# Nanobody variants against a PepSY domain-containing protein

The target was a PepSY domain-containing protein from Ciceribacter: MKKTFIASIFALSALGAVAHAEESTSCDVAKDKWMAEDALKAKLTGEGMEVRKIKVENGCYEVYGIDAKGGKVEALYNPETGEQAGTAGAD

The starting nanobody, numbered sequentially along its chain, was: QVQLVESGGGLVQPGRSLRLSCAASGYDISDHIMAWYRQAPGKQRELVASISSIVVTYYADSVKGRFTISRDNGKNTVYLQMNSLKPEDTAVYYCNVPAYDYWGQGTQVTVSS

This is the structural model for those sequences.
């Protein structure tokens, strides 16, 4: 249980509700439209995140990091837009 | 062995200033968020301020405009400048590295007339 996940969920309310009638988060972005991993890292770092790891999960970037308030982040990001798409793991 | 050592606390009158330091050893702070927390007797520990590797800062509402967090990566040290101190600022102040959950031993700040 981490404070970061709660904050991430609130940030996604406008996008997440529309995209996911099913229980699995997927970004459905053609590979030629993906931004580079380093570009996503730079974007999130500029917003105050300490990015620890980025990997590919369910057609999205999955980001592990620390937000500006020191909360742990484990969340999915749209690889085209760099915006948060959902939280990692639909447990 | 990682250590975070806070210093600069003390007993001061309201309206005075203190500058806290957090010296890190065994750990390079340059790429990491550093934070100050405080805990008053009988209260939960609360975030006071944080600073990212690129100097993006956060402050709790109760300290905005009075406290300033800064870092000197060359000295592997983080600072908290505390101006216009109030009795409600009385607490043990802790330095923290959120990425690895490292904590210092704390330094006491007491603001009392």
């Amino acid at each position: 249980m981490k404070k970061t996940f709660i904050a991430s969920i609130f940030a996604l309310s406008a996008l997440g509700a529309v995209a996911h009638a099913e229980e699995s988060t997927s970004c459905d972005v053609a590979k030629d439209k993906w931004m580079a991993e380093d570009a996503l890292k730079a974007k999130l770092t500029g917003e105050g995140m300490e990015v620890r790891k980025i990997k590919v999960e369910n057609g999205c970037y999955e980001v592990y990091g620390i937000d500006a308030k020191g909360g742990k982040v484990e969340a999915l990001y749209n690889p085209e837009t760099g915006e948060q798409a959902g939280t990692a793991g639909a447990d | 062995q990682v250590q975070l050592v806070e210093s600069g606390g003390g007993l001061v009158q309201p309206g005075r200033s203190l500058r806290l330091s957090c010296a890190a050893s065994g750990y390079d702070i340059s790429d990491h968020i550093m934070a100050w927390y405080r805990q008053a007797p009988g209260k939960q520990r609360e975030l006071v301020a944080s600073i990212s590797s690129i100097v993006v800062t956060y402050y709790a509402d109760s300290v905005k405009g009075r406290f300033t967090i800064s870092r000197d990566n060359g000295k592997n040290t983080v600072y908290l400048q505390m101006n216009s101190l109030k009795p409600e600022d009385t607490a043990v102040y802790y330095c923290n590295v959120p990425a690895y959950d490292y904590w210092g031993q704390g330094t006491q700040v007491t603001v009392s007339s």

All structures and changes in binding were computed, and none was confirmed by measurement.

## I33→L/V56→I

Binder I33, in CDR1, touched target E50 and I66 and hydrogen-bonded to E50 through its backbone, while V56, in CDR2, rested on target G48. I33→L/V56→I was a predicted gain for binding and became the template.

L33 kept the backbone bond and lay against target I66 and A68, and I56 stayed on G48. In the binder's CDR3, P98 and A99 reached I66, and Y100 gained a hydrogen bond to target R52. Better nonpolar packing may explain the gain, though neither replacement was tested alone.

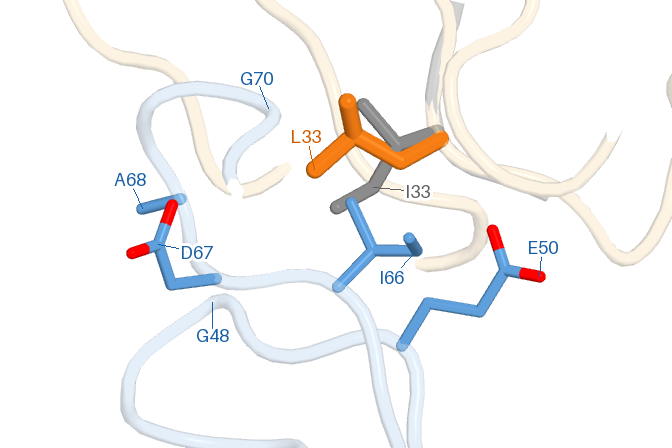
I33→L near target E50, I66 and A68, with the old side chain gray, the new one orange and target residues blue. These views use one predicted model apiece and draw its polar contacts as dashes; only those that persist from model to model count as bonds in the text.

## S50→T

Binder S50, in CDR2, hydrogen-bonded to the backbone of target A68. Modelled in complex, the S50→T variant appeared to bind more strongly and became the template. Threonine preserved the bond and also met target K69, probably helped by its extra methyl group.

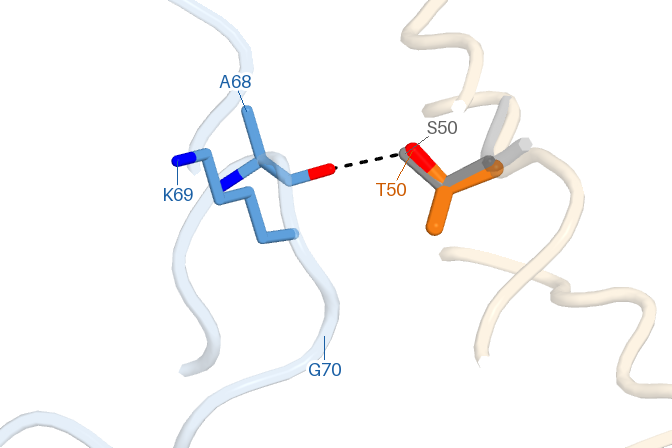
S50→T beside target A68, K69 and G70.

## S52→A/I54→F/Y58→N/P98→D

Binder S52, I54 and Y58, in CDR2, touched target G48, T45 and K69 respectively, and P98 lay against target I66 and G70. Bearing these replacements, the nanobody was predicted to bind far less strongly, with no reliable pose. A charge beside nonpolar I66 or the missing tyrosine ring could have been responsible.

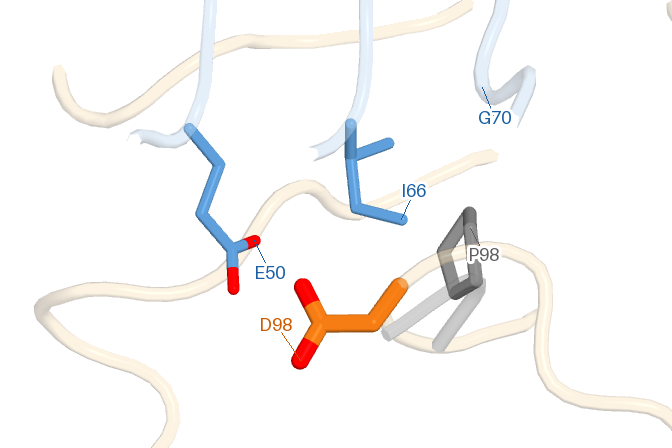
P98→D, overlaid on the template's pose, near target E50, I66 and G70.

## Y100→F

Binder Y100 leaned against target R52. The nanobody carrying Y100→F roughly matched the template in predicted binding and was not adopted. Phenylalanine kept the contact, suggesting that the hydroxyl contributed little.

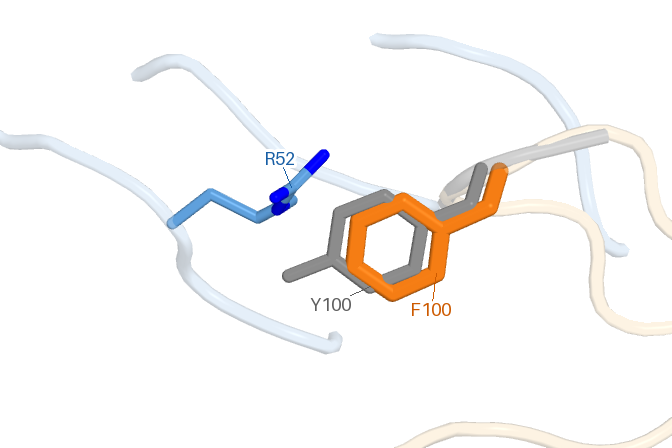
Y100→F next to target R52.

## V55→G

Binder V55, in CDR2, had no consistent contact with the target. V55→G was computed to be about neutral for binding, and the template stayed. Glycine made no steady contact either, so the side chain seemed dispensable.

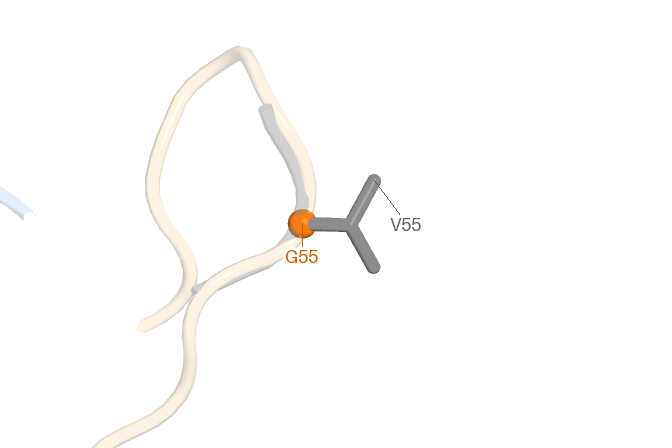
V55→G, with no target residue close enough to draw.

## Y58→R

Binder Y58 lay against target K69. The modelled Y58→R variant was seemingly a far weaker binder and could not be placed with confidence. An aromatic ring can cradle lysine's hydrocarbon stem, whereas arginine probably brought two positive charges together.

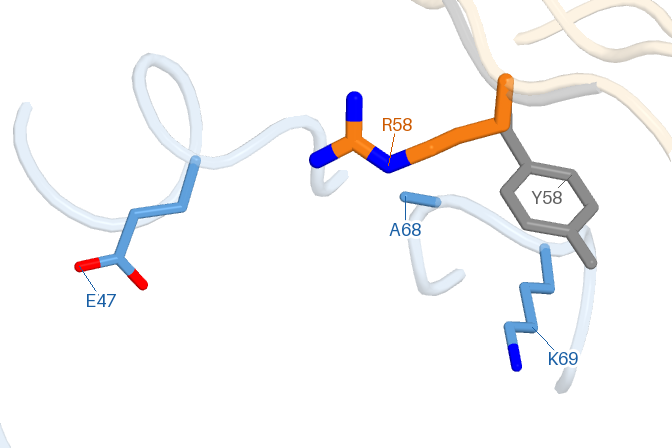
Y58→R, overlaid on the template's pose, near target E47, A68 and K69.

## S52→D/I54→T/P98→A/Y100→F

Binder S52 and I54 touched target G48 and T45, P98 met I66 and G70, and Y100 met R52. With these replacements, the nanobody was expected to bind far less strongly, and its position became uncertain. Y100→F alone had changed little, so suspicion fell on the new charge at 52 or the smaller side chains at 54 and 98.

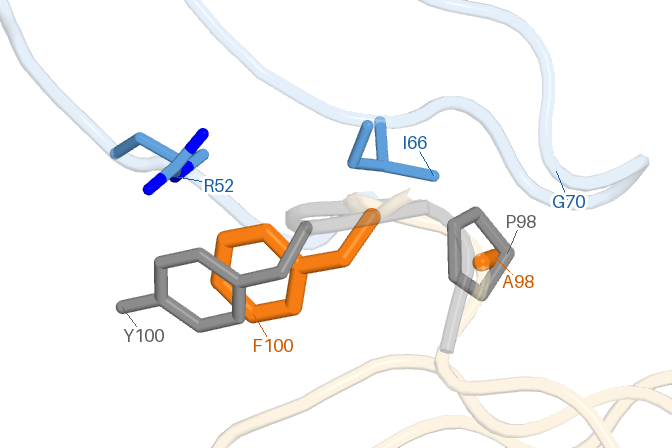
P98→A/Y100→F, overlaid on the template's pose, near target R52, I66 and G70.

## Y58→K

This variant put lysine in place of the binder ring that rested on target K69. It fell far short of the template in predicted binding and had no dependable pose. As with arginine, lost ring packing and charge repulsion were both plausible causes.

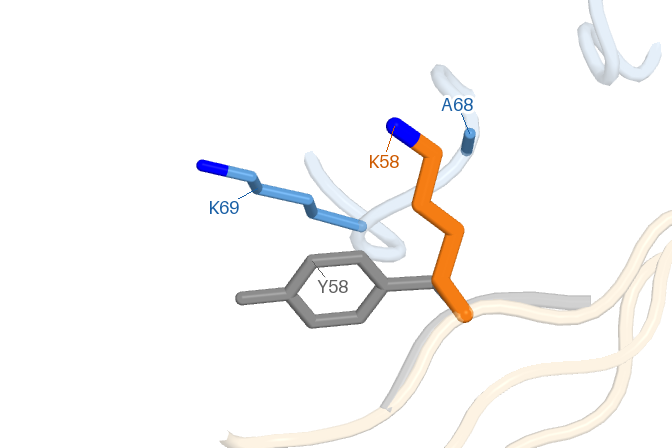
Y58→K, overlaid on the template's pose, beside target A68 and K69.

## D31→V/L33→F/I54→T/Y58→S

Binder D31, in CDR1, grazed target E50, while L33 bonded to E50 and touched A68. Binder I54 and Y58 met target T45 and K69. Replacing all four was a large predicted loss for binding, leaving no convincing complex. Serine removed the ring at 58, and phenylalanine may have crowded position 33, but their effects could not be separated.

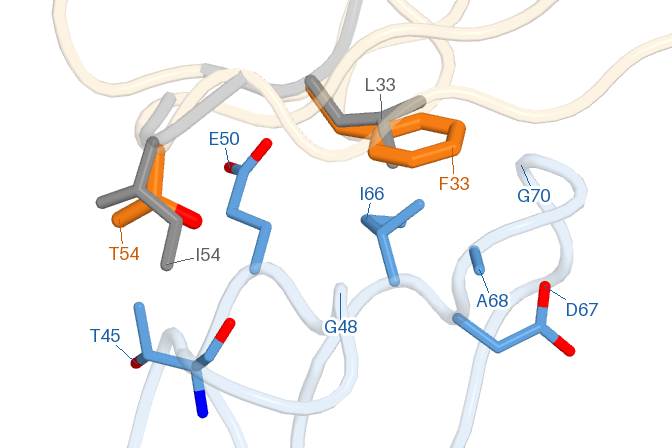
L33→F/I54→T, overlaid on the template's pose, near target T45, E50, I66 and A68.

## Y58→W/P98→M/A99→D/Y100→D

Binder Y58 touched target K69. In CDR3, P98 and A99 shared target I66, P98 also met G70, and A99 and Y100 lay against R52, to which A99's backbone bonded. In the model, this variant appeared to bind far more weakly and found no reliable pose. Aspartates might have complemented R52, but a charge near I66, the loss of proline's rigidity or tryptophan's bulk may have outweighed that.

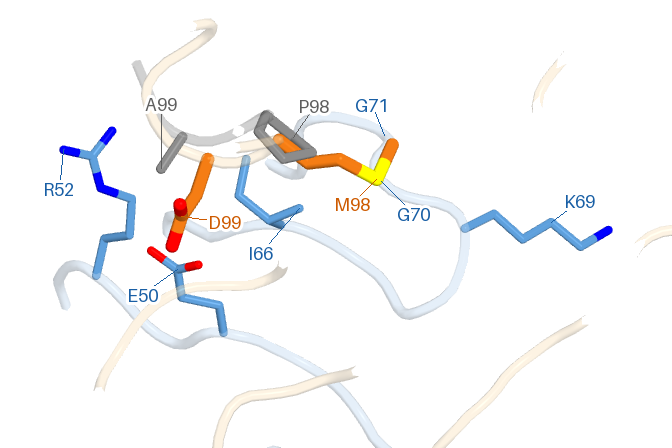
P98→M/A99→D, overlaid on the template's pose, near target R52, I66 and G70.

## L33→G

Binder L33 touched target A68 and formed a backbone hydrogen bond to E50. Bearing L33→G, the nanobody was predicted to bind far less strongly, with no settled orientation. Glycine could in principle make the same bond, so the aliphatic side chain probably mattered for filling space or steadying the backbone.

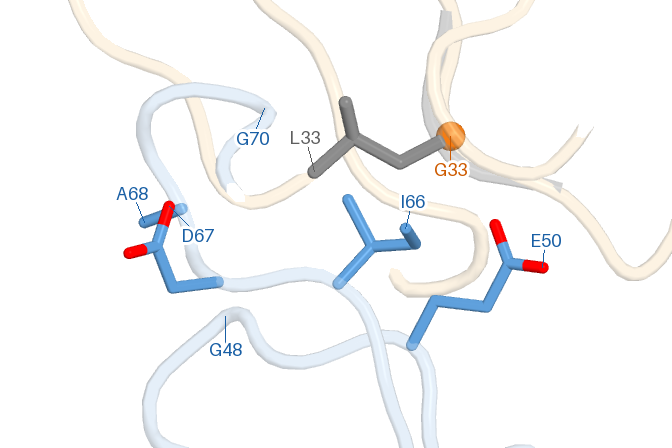
L33→G, overlaid on the template's pose, near target E50, I66 and A68.

## D28→T/S53→L/V55→G/Y100→Q

Binder D28 in CDR1 and S53 and V55 in CDR2 had no lasting target contacts, while Y100 rested on target R52. The nanobody carrying these replacements outperformed the template in predicted binding and took its place.

L53 now lay against target E50, Q100 only brushed R52, and T28 and G55 still made no steady contact. Leucine covering the glutamate's hydrocarbon portion was a plausible source of the gain, though no variant isolated it.

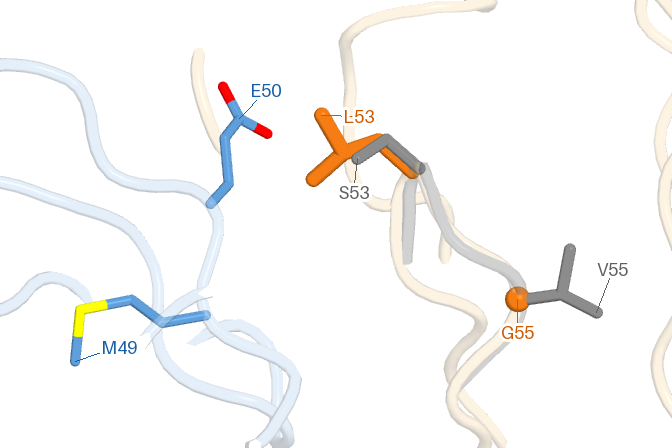
S53→L/V55→G near target M49 and E50.

## D31→N/S52→G/I54→V/A99→H

Binder D31 skimmed target E50, and S52, I54 and A99 touched target G48, T45 and I66 respectively. This combination was computed to be a large loss for binding.

N31 still skimmed E50, and V54 met target T45 and G46. H99 touched target I66 and K72 and hydrogen-bonded to the backbones of G70 and K72. However, G52 no longer held G48, and binder L47 and T50 both lost target K69. Histidine may have shifted the binder, buying new bonds at the cost of more valuable packing.

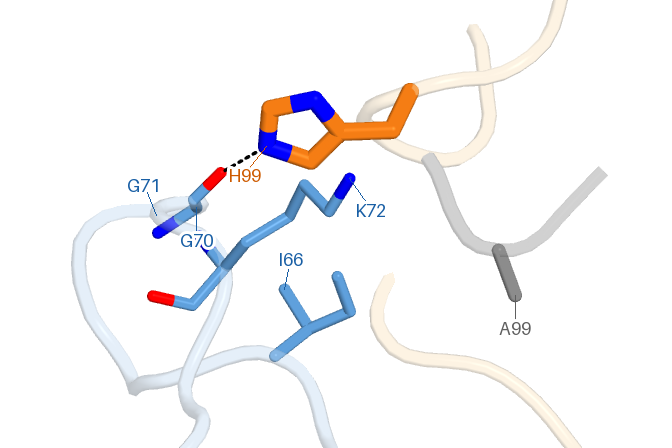
A99→H, with the template overlaid on the variant's pose, near target I66, G70 and K72.

## I54→K/Y58→N

Binder I54 rested on T45 in a target helix, and Y58 on K69 in a target loop. The modelled I54→K/Y58→N variant seemed a far weaker binder, with no trustworthy placement. Losing the ring may have sufficed, so the lysine's effect remained unknown.

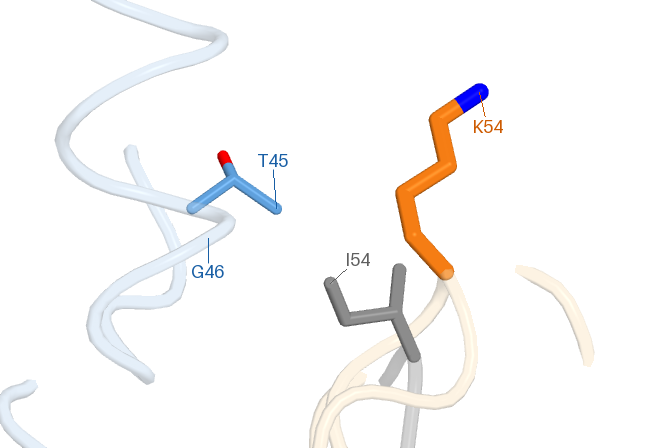
I54→K near target T45 and G46.

## T50→S/Y58→K

Binder T50 bonded to the backbone of target A68 and, like Y58, touched K69. With both replaced, the nanobody was expected to bind far less strongly and lacked a clear pose. This paired a reversal of the earlier threonine gain with a lysine already unfavorable alone, probably depriving K69 of two partners.

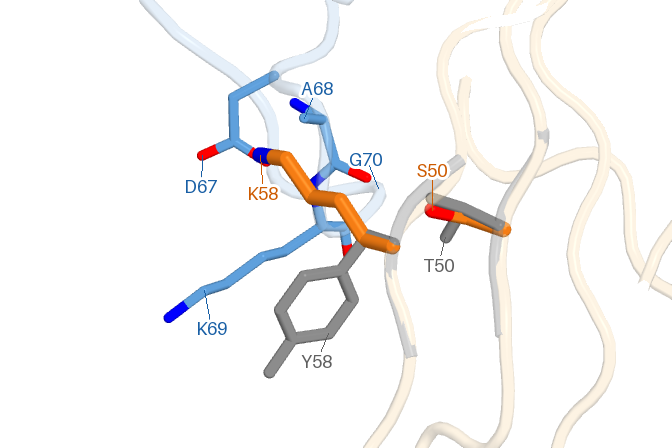
T50→S/Y58→K, overlaid on the template's pose, near target A68 and K69.

## D31→S/T50→E/Y58→K/A99→F

Binder D31 grazed target E50, T50 and Y58 held the target's A68–K69 loop, and A99 touched target I66. The nanobody carrying these replacements ranked far below the template in predicted binding, without a credible pose. Y58→K could account for that alone, although glutamate also removed the hydroxyl at 50.

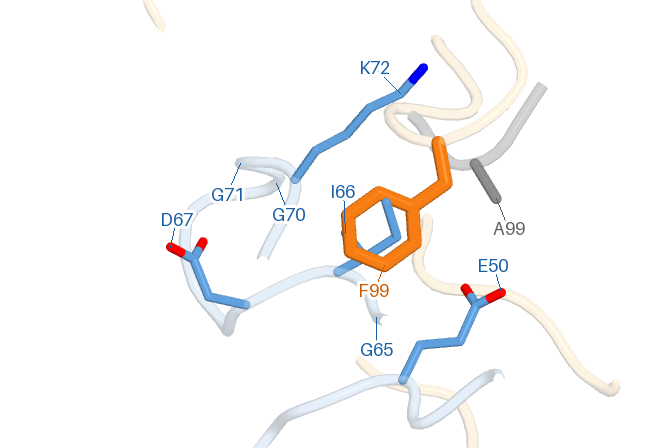
A99→F, overlaid on the template's pose, near target I66, G70 and K72.

## The final design

The best design combined D28→T/I33→L/S50→T/S53→L/V55→G/V56→I/Y100→Q. It had a confidently modelled interface and was predicted to bind far better than the starting nanobody.

Its sequence was: QVQLVESGGGLVQPGRSLRLSCAASGYTISDHLMAWYRQAPGKQRELVATISLIGITYYADSVKGRFTISRDNGKNTVYLQMNSLKPEDTAVYYCNVPAQDYWGQGTQVTVSS

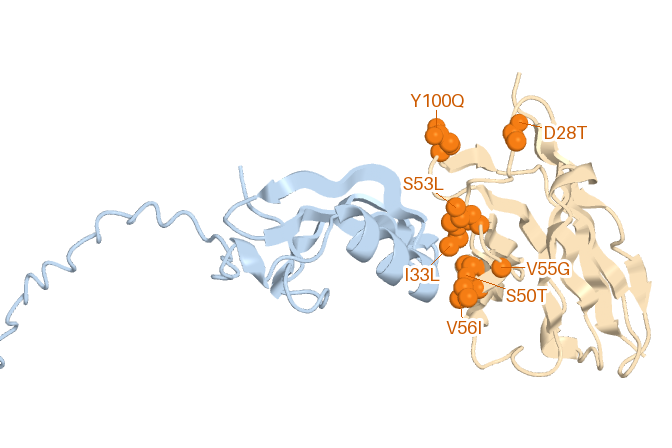
The final complex, with the target pale blue, the binder pale orange and side chains that differ from the start as orange spheres.

## What the target wanted

The predictions favored close packing around the target's A68–K69 loop: threonine at binder 50 to bond to A68's backbone, tyrosine at 58 against K69, and framework L47 alongside. They also favored an aliphatic side chain at binder 33, with leucine covering target I66 and A68. Target E50 was held by hydrogen bonds from binder H32 and the L33 backbone, and by contact with L53.

The best model kept binder S52 and I56 on target G48, I54 on T45, and compact P98 and A99 on G70 and I66, though these positions were never varied alone. Binder positions 28, 55 and 100 appeared tolerant.

The clearest things to avoid were a positive charge at binder 58 and glycine at 33. Larger or charged residues at 98 and 99 also fared poorly in the predictions, but were tried only in combinations.